# Substitutions in a minibinder against a bacterial DNA-binding ferritin-like protein

Target, a bacterial DNA-binding ferritin-like protein: MMELNKIGIEVDVATEIAEKLNDLSANYHIFYQNVRGFHWNIKGKNFFALHPKFEELYTQSFEDIDKIAERIRALGFIPKHAYSDFIRTSDIKEMKDITDEITCVKDTLQNLSILIFKEKEIMKLTADGHDDGTNNMVNDFIEDHEKQVWMLSAFLNQ

Starting binder: GANAADLTQEEIQEVYRQLKQALDAGDTARLEAILEEFADDDFFMDILGAFILFFGTPEDLARQREVQARGRAR

The predicted pose of the binder on its target:
């Protein structure tokens, strides 16, 4: 019989899930700050659409970051919480001095694809490991991110 | 029709405030009035379309496209 943690998930499975959640969290933190930079620095004819759209995106990301960290705690682990750890861990890279509308949207789409890939990895792991709480949380992220991909892609094809 | 190039920055900001309010309220008549005001300004209609894409419904966007198409036909 394998050892269970305090919420009834096998410890080896919970360890792997928490590692993937910390990887996702690091990417979310870099994404969050990139989109805030886009919100502050965006220039162009669509300023009044993109400025609030990027605000909406990073506001949701801020809420999601907290959910990930608290889920890691619920699994019995410590979430990463240092900027240097986020930068080192993340596949999403910092975006500096970007003010062009098309570049901001294309970079956001690329970053969303990275988040979705990692979320789908966690979906499989949590389904196999019977972690319903994490599975439900990440499924909600995927649904939102796929909607954002559709909307931002439509913006580029106008 | 009106042309956005003739508007002050404050007037443009007011257009966006009014547009957001109409979209949030589902106020189709108000939405149409705003769009018809700029129907002959194809460039600004493209810009308003991007705003409605993000903050309106698919029906709102379809309405914007209809108004723009009528302006182009004139």
């Amino acid at each position: 019989m394998m050892e269970l943690n305090k919420i009834g998930i096998e410890v080896d499975v919970a360890t792997e899930i928490a590692e993937k959640l910390n990887d996702l969290s690091a990417n979310y933190h870099i994404f969050y700050q990139n989109v805030r930079g886009f919100h502050w620095n965006i220039k162009g004819k669509n300023f009044f659409a993109l400025h609030p759209k990027f605000e909406e995106l990073y506001t949701q990301s801020f809420e999601d970051i907290d959910k990930i960290a608290e889920r890691i705690r619920a699994l019995g682990f410590i979430p990463k919480h240092a900027y240097s750890d986020f930068i080192r861990t993340s596949d999403i890279k910092e975006m500096k001095d970007i003010t062009d509308e098309i570049t901001c949207v294309k970079d956001t789409l690329q970053n969303l694809s990275i988040l979705i890939f990692k979320e789908k990895e966690i979906m499989k792991l949590t389904a196999d490991g019977h972690d319903d709480g994490t599975n439900n949380m990440v499924n909600d992220f995927i649904e939102d991110h796929e909607k954002q991909v559709w909307m931002l892609s439509a913006f580029l094809n106008q | 029709g009106a042309n956005a190039a003739d508007l002050t920055q404050e007037e443009i900001q007011e257009v966006y405030r009014q547009l957001k309010q109409a979209l949030d309220a589902g106020d189709t008549a108000r939405l149409e009035a705003i769009l018809e005001e700029f129907a002959d300004d194809d460039f600004f209609m493209d810009i308003l379309g991007a705003f409605i894409l993000f903050f309106g419904t698919p029906e709102d966007l379809a309405r914007q496209r209809e108004v723009q198409a009528r302006g182009r036909a004139r």

All structures here are computer models, and the effects on binding are predicted from them rather than measured.

## Aromatic residues of helix 3

Candidate 1 makes the substitution F54E in the binder's third helix, where F54 lies against target A49, L50, K53, M151, L152 and F155. It is predicted to bind far worse than the starting design. The variant cannot be placed reliably on the target, probably because burying a charge among mostly nonpolar side chains is costly.

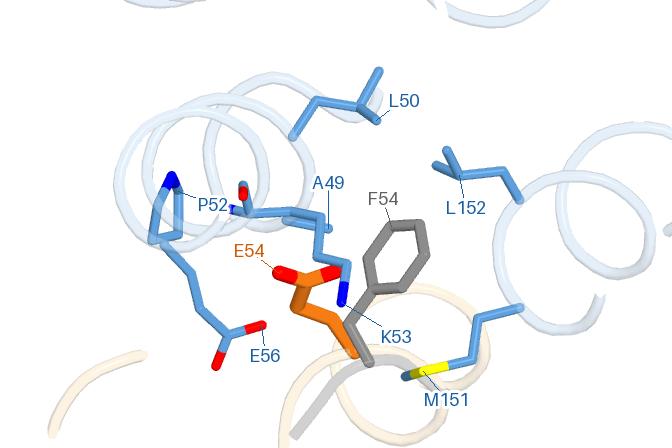
F54E overlaid on the starting pose, with the old side chain gray, the new one orange, and target residues including A49, L50 and M151 blue. Each close-up shows one of several predicted models, with close polar atoms joined by dashes; a bond that most other predictions lack is treated as absent in the text.

Candidate 2, F54D, puts aspartate in place of the same ring. This too is predicted to impair binding severely. No dependable binding geometry emerges; aspartate likely brings the same charge penalty while filling even less space.

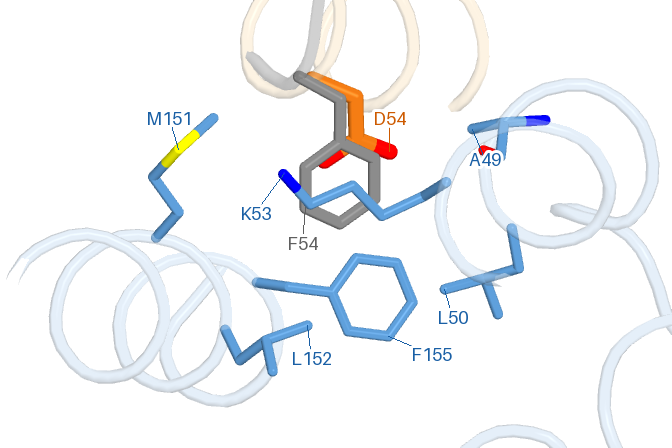
F54D overlaid on the starting pose, near target L50, M151 and F155.

Candidate 3, F43E, replaces a ring that rests on target K45. It is predicted to bind better and becomes the current lead. Binder E43 has no persistent partner, so contacts do not explain the gain, although longer-range attraction to the lysine may contribute.

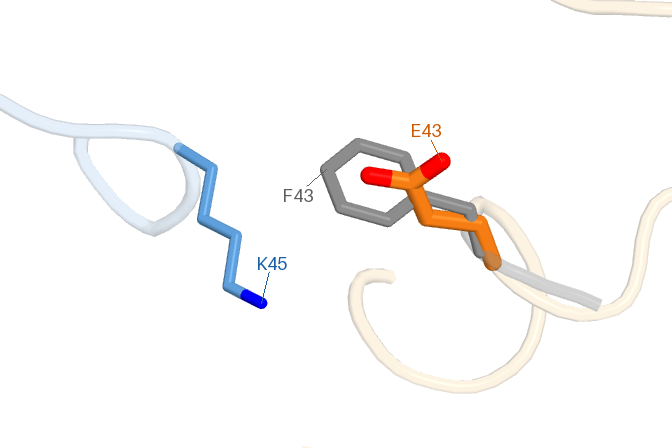
F43E beside target K45.

Candidate 4 adds F51N/F54W. Binder F51 touches target F48 and A49, next to the pocket holding binder F54. Predicted binding is far worse than for the current lead, and the arrangement of the complex is uncertain. Asparagine removes nonpolar surface and tryptophan may crowd the pocket, but their effects cannot be separated.

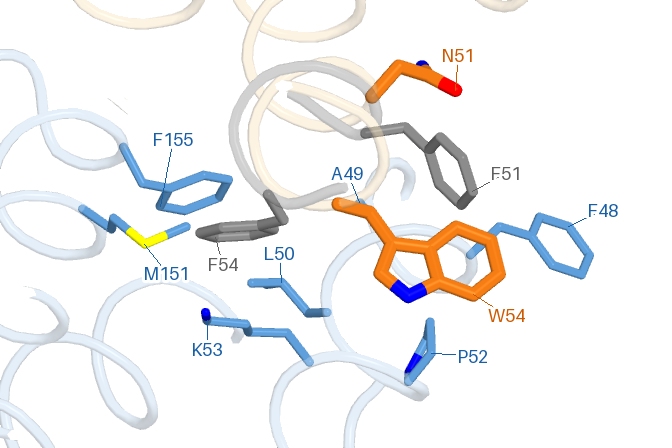
F51N/F54W with target F48, A49, M151 and F155.

## Helix 1 and the neighboring stretch of helix 3

Candidate 5, Q13A, shortens a helix 1 residue that touches target F48. Predicted binding is essentially unchanged, and the substitution is not kept. Alanine still reaches that ring, suggesting that the glutamine amide adds little.

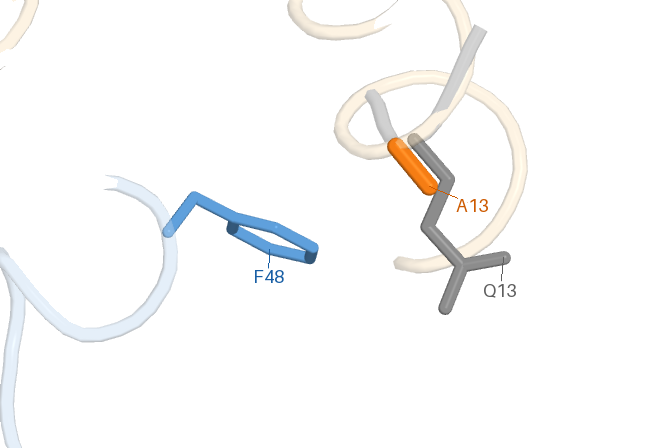
Q13A beside target F48.

Candidate 6, I52T, alters a helix 3 residue with no lasting target contact. It is predicted to bind about as well as the current lead, which stays. Threonine also has no steady partner, and binder F55 loses its contact with target A49, apparently at little cost.

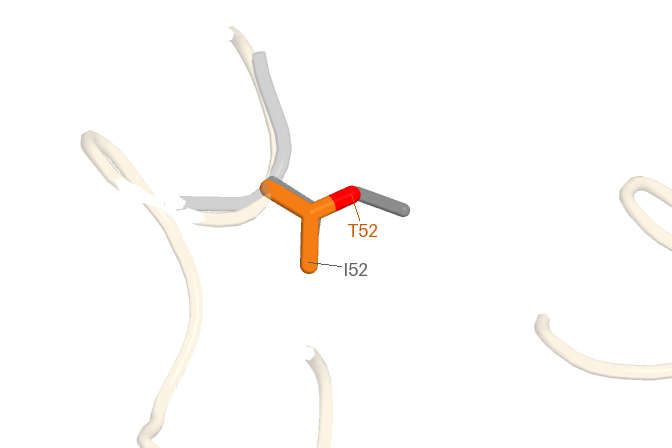
I52T, with no target residue near enough to draw.

Candidate 7, F54I, exchanges the ring lying between target L50 and F155 for a branched hydrocarbon. Binding is predicted to be much worse. The model finds no convincing placement, which suggests that the pocket needs a particular shape as well as hydrophobicity.

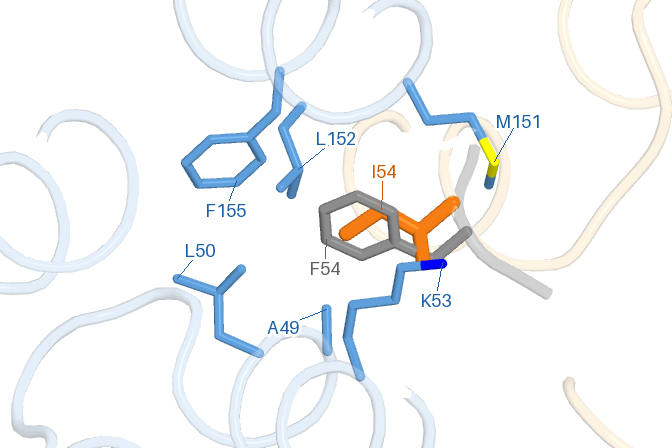
F54I among target L50, M151, L152 and F155.

Candidate 8, Y16F, removes the hydroxyl from a helix 1 ring that leans on target F48. It is predicted to improve binding and joins F43E in the current lead. The aromatic contact persists, and the gain may come from no longer having to strip water from a hydroxyl.

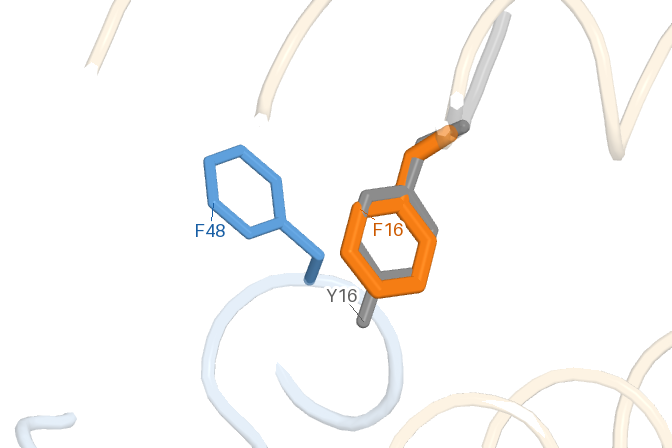
Y16F beside target F48.

Candidate 9 carries Q13A/I47Q, at positions that touch target F48 and K45, respectively. The pair is predicted to bind better, and both substitutions enter the current lead. Each new residue keeps its predecessor's partner. Glutamine may suit the lysine's polar surroundings better than isoleucine does. Q13A alone was neutral on an earlier lead, which points toward I47Q, but I47Q is not tested by itself.

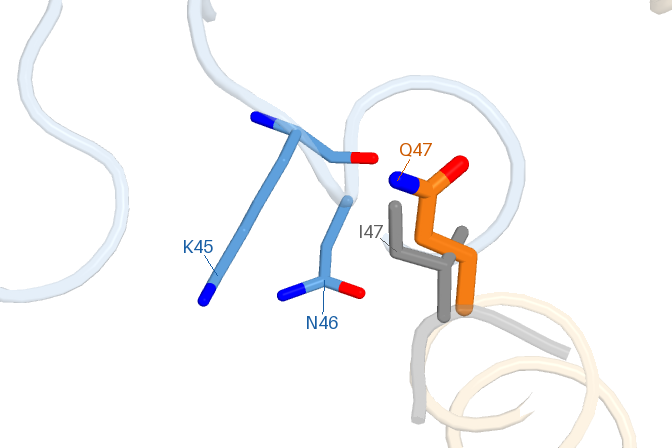
I47Q with target K45 and N46.

Candidate 10, A50M, enlarges a small helix 3 residue that sits against target F155. It is predicted to impair binding. Methionine keeps that contact and also reaches target N46, so an added contact need not help. Its long side chain may fit awkwardly where the proteins approach closely.

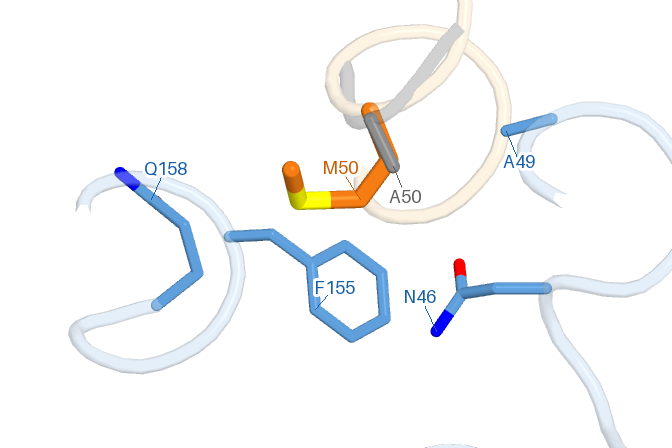
A50M with target N46, A49, F155 and Q158.

Candidate 11, I12M, changes another helix 1 neighbor of target F48. The prediction shows no real difference, so the current lead stands. Methionine meets the same ring, suggesting some tolerance for different nonpolar shapes here.

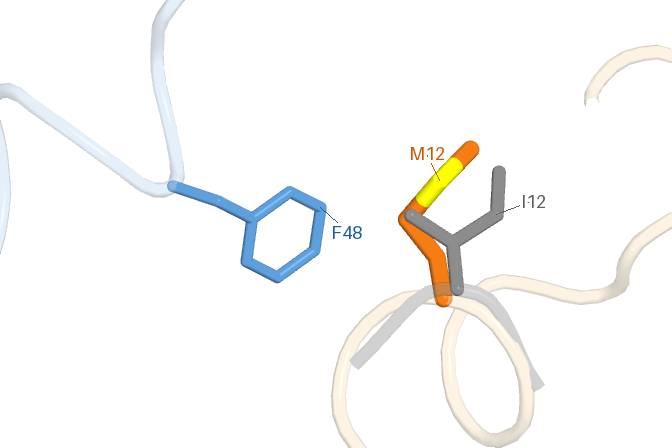
I12M beside target F48.

## The end of helix 3, facing target M151 to F155

Candidate 12, F54R, replaces the ring that touches target L50, K53 and M151, among others, with a long cation. It is predicted to bind far worse. No reliable complex is obtained, plausibly because the pocket disfavors charge of either sign and target K53 adds repulsion.

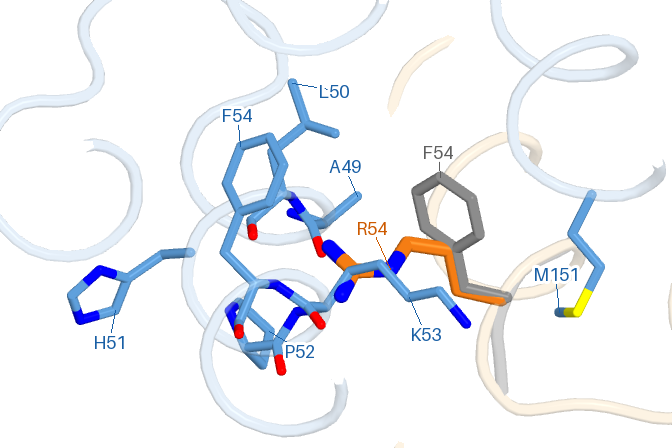
F54R overlaid on the current lead's pose, near target L50, K53 and M151.

Candidate 13, L53K, changes a leucine that covers target A154 and F155. A large loss of binding is predicted. The new lysine forms a hydrogen bond to the backbone of target A154 but gives up the nonpolar packing, which the bond apparently cannot replace.

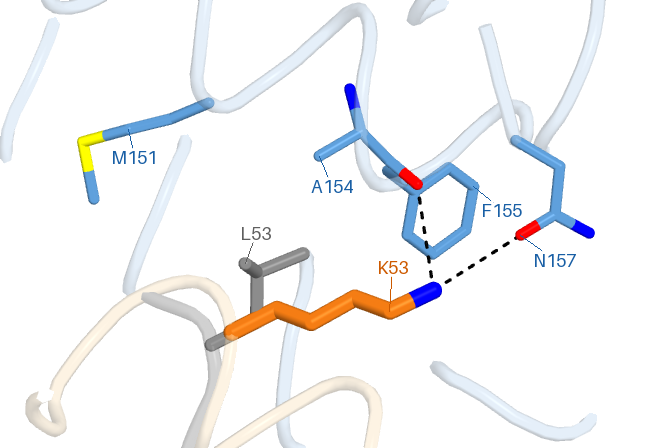
L53K with target M151, A154, F155 and N157.

Candidate 14, F54V, puts valine where the ring bridges the target helices bearing L50 and M151. It is predicted to impair binding greatly. Valine touches only target K53 and F155, with a backbone hydrogen bond to the former, while binder L53 shifts from target F155 to Q158. The short side chain probably leaves the pocket underfilled.

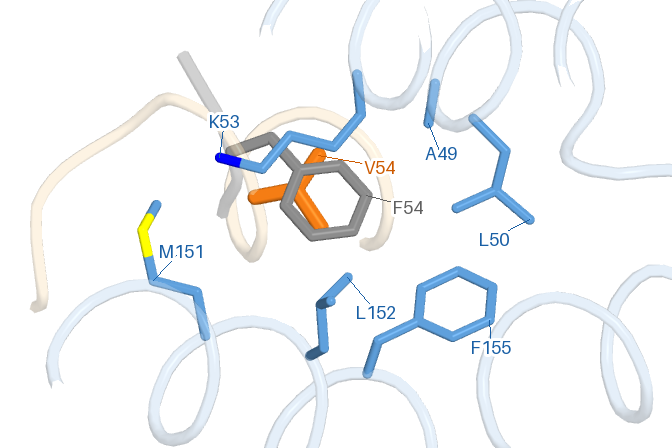
F54V among target L50, K53, M151 and F155.

Candidate 15, F16W/F54V, changes both the helix 1 ring against target F48 and the helix 3 ring in the pocket. It is predicted to bind much worse than the current lead, and its position on the target is unresolved. F54V alone is enough for a large loss, so little can be concluded about F16W except that it offers no rescue.

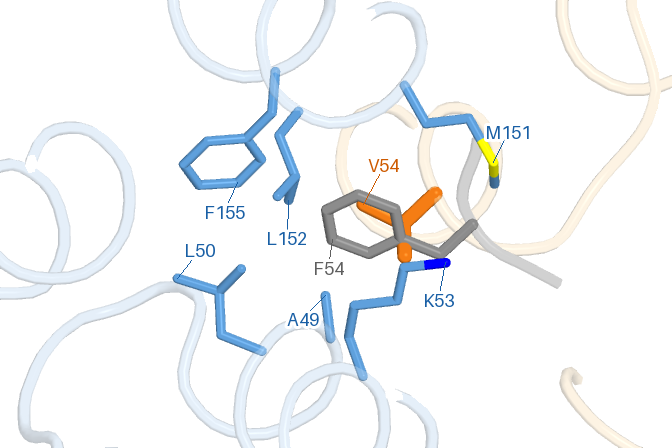
The F54V site of F16W/F54V, with target L50, K53, M151 and F155.

Candidate 16 applies F54I to the current lead, whose F54 retains its original target partners. Again, predicted binding is far worse. This time the contacts can be read: isoleucine reaches target A49, K53 and F155 but misses L50, M151 and L152. Binder F55 picks up target A49, which does not appear to make up for the incomplete filling.

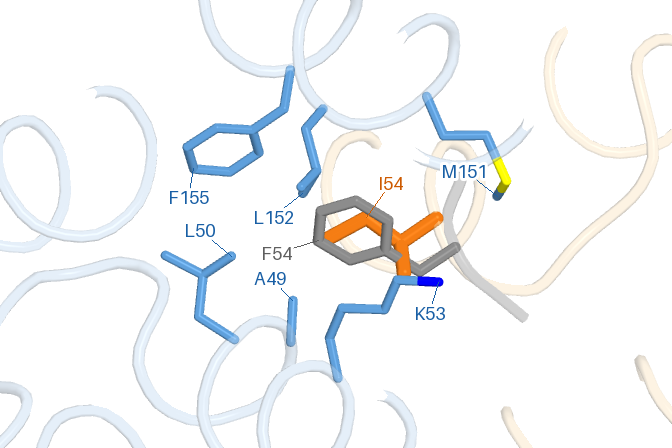
F54I with target A49, L50, K53, M151, L152 and F155.

Candidate 17, L53Y, places an aromatic ring where leucine meets target A154 and F155. It is predicted to bind worse. Tyrosine touches target M151 and F155 and hydrogen bonds to the M151 backbone. However, binder A50 loses target F155, and binder F54 loses target A49 and M151, so the larger side chain seems to displace its neighbors.

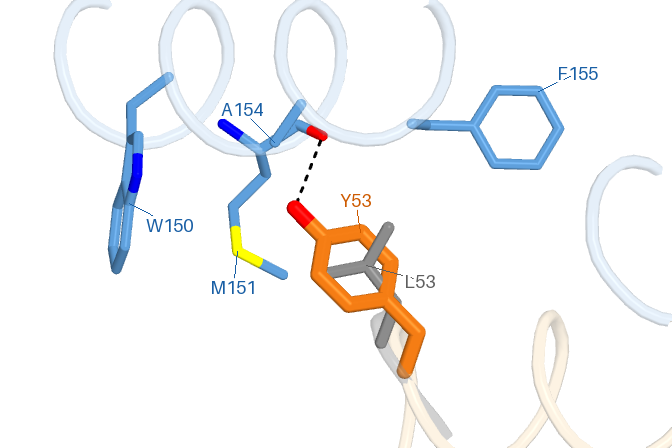
L53Y with target W150, M151, A154 and F155.

## The interface as a whole

The best design in the series is candidate 9, which carries Q13A/Y16F/F43E/I47Q. It is predicted to bind far better than the starting design, and its interface is modelled with confidence.

Final binder: GANAADLTQEEIAEVFRQLKQALDAGDTARLEAILEEFADDDEFMDQLGAFILFFGTPEDLARQREVQARGRAR

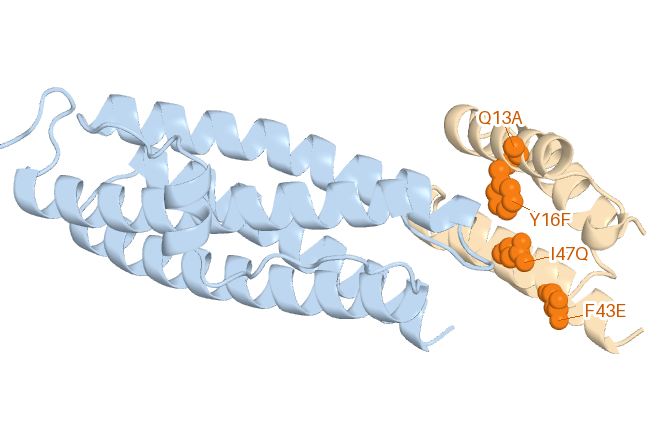
The final complex, with the target pale blue, the binder pale orange, and side chains that differ from the start as orange spheres.

The predictions favor a largely nonpolar binder face anchored by phenylalanine at position 54, in the pocket formed by target A49, L50, K53, M151, L152 and F155. Beside it, they favor a small alanine at binder position 50 and leucine at 53, both against target F155. Binder F55 covers target P52 and K53, although no alternative to it is tested.

A second patch surrounds target F48 with binder I12, A13, F16 and F51. Phenylalanine is preferred to tyrosine at 16, alanine suffices at 13, and position 12 accepts isoleucine or methionine. Near target K45, the favored design is more polar, with glutamate at binder position 43 and, on less direct evidence, glutamine at 47.

The predictions argue against charged or branched aliphatic residues at binder position 54, lysine or tyrosine at 53, and methionine's bulk at 50. In these models, a new hydrogen bond does not repay lost packing around the pocket.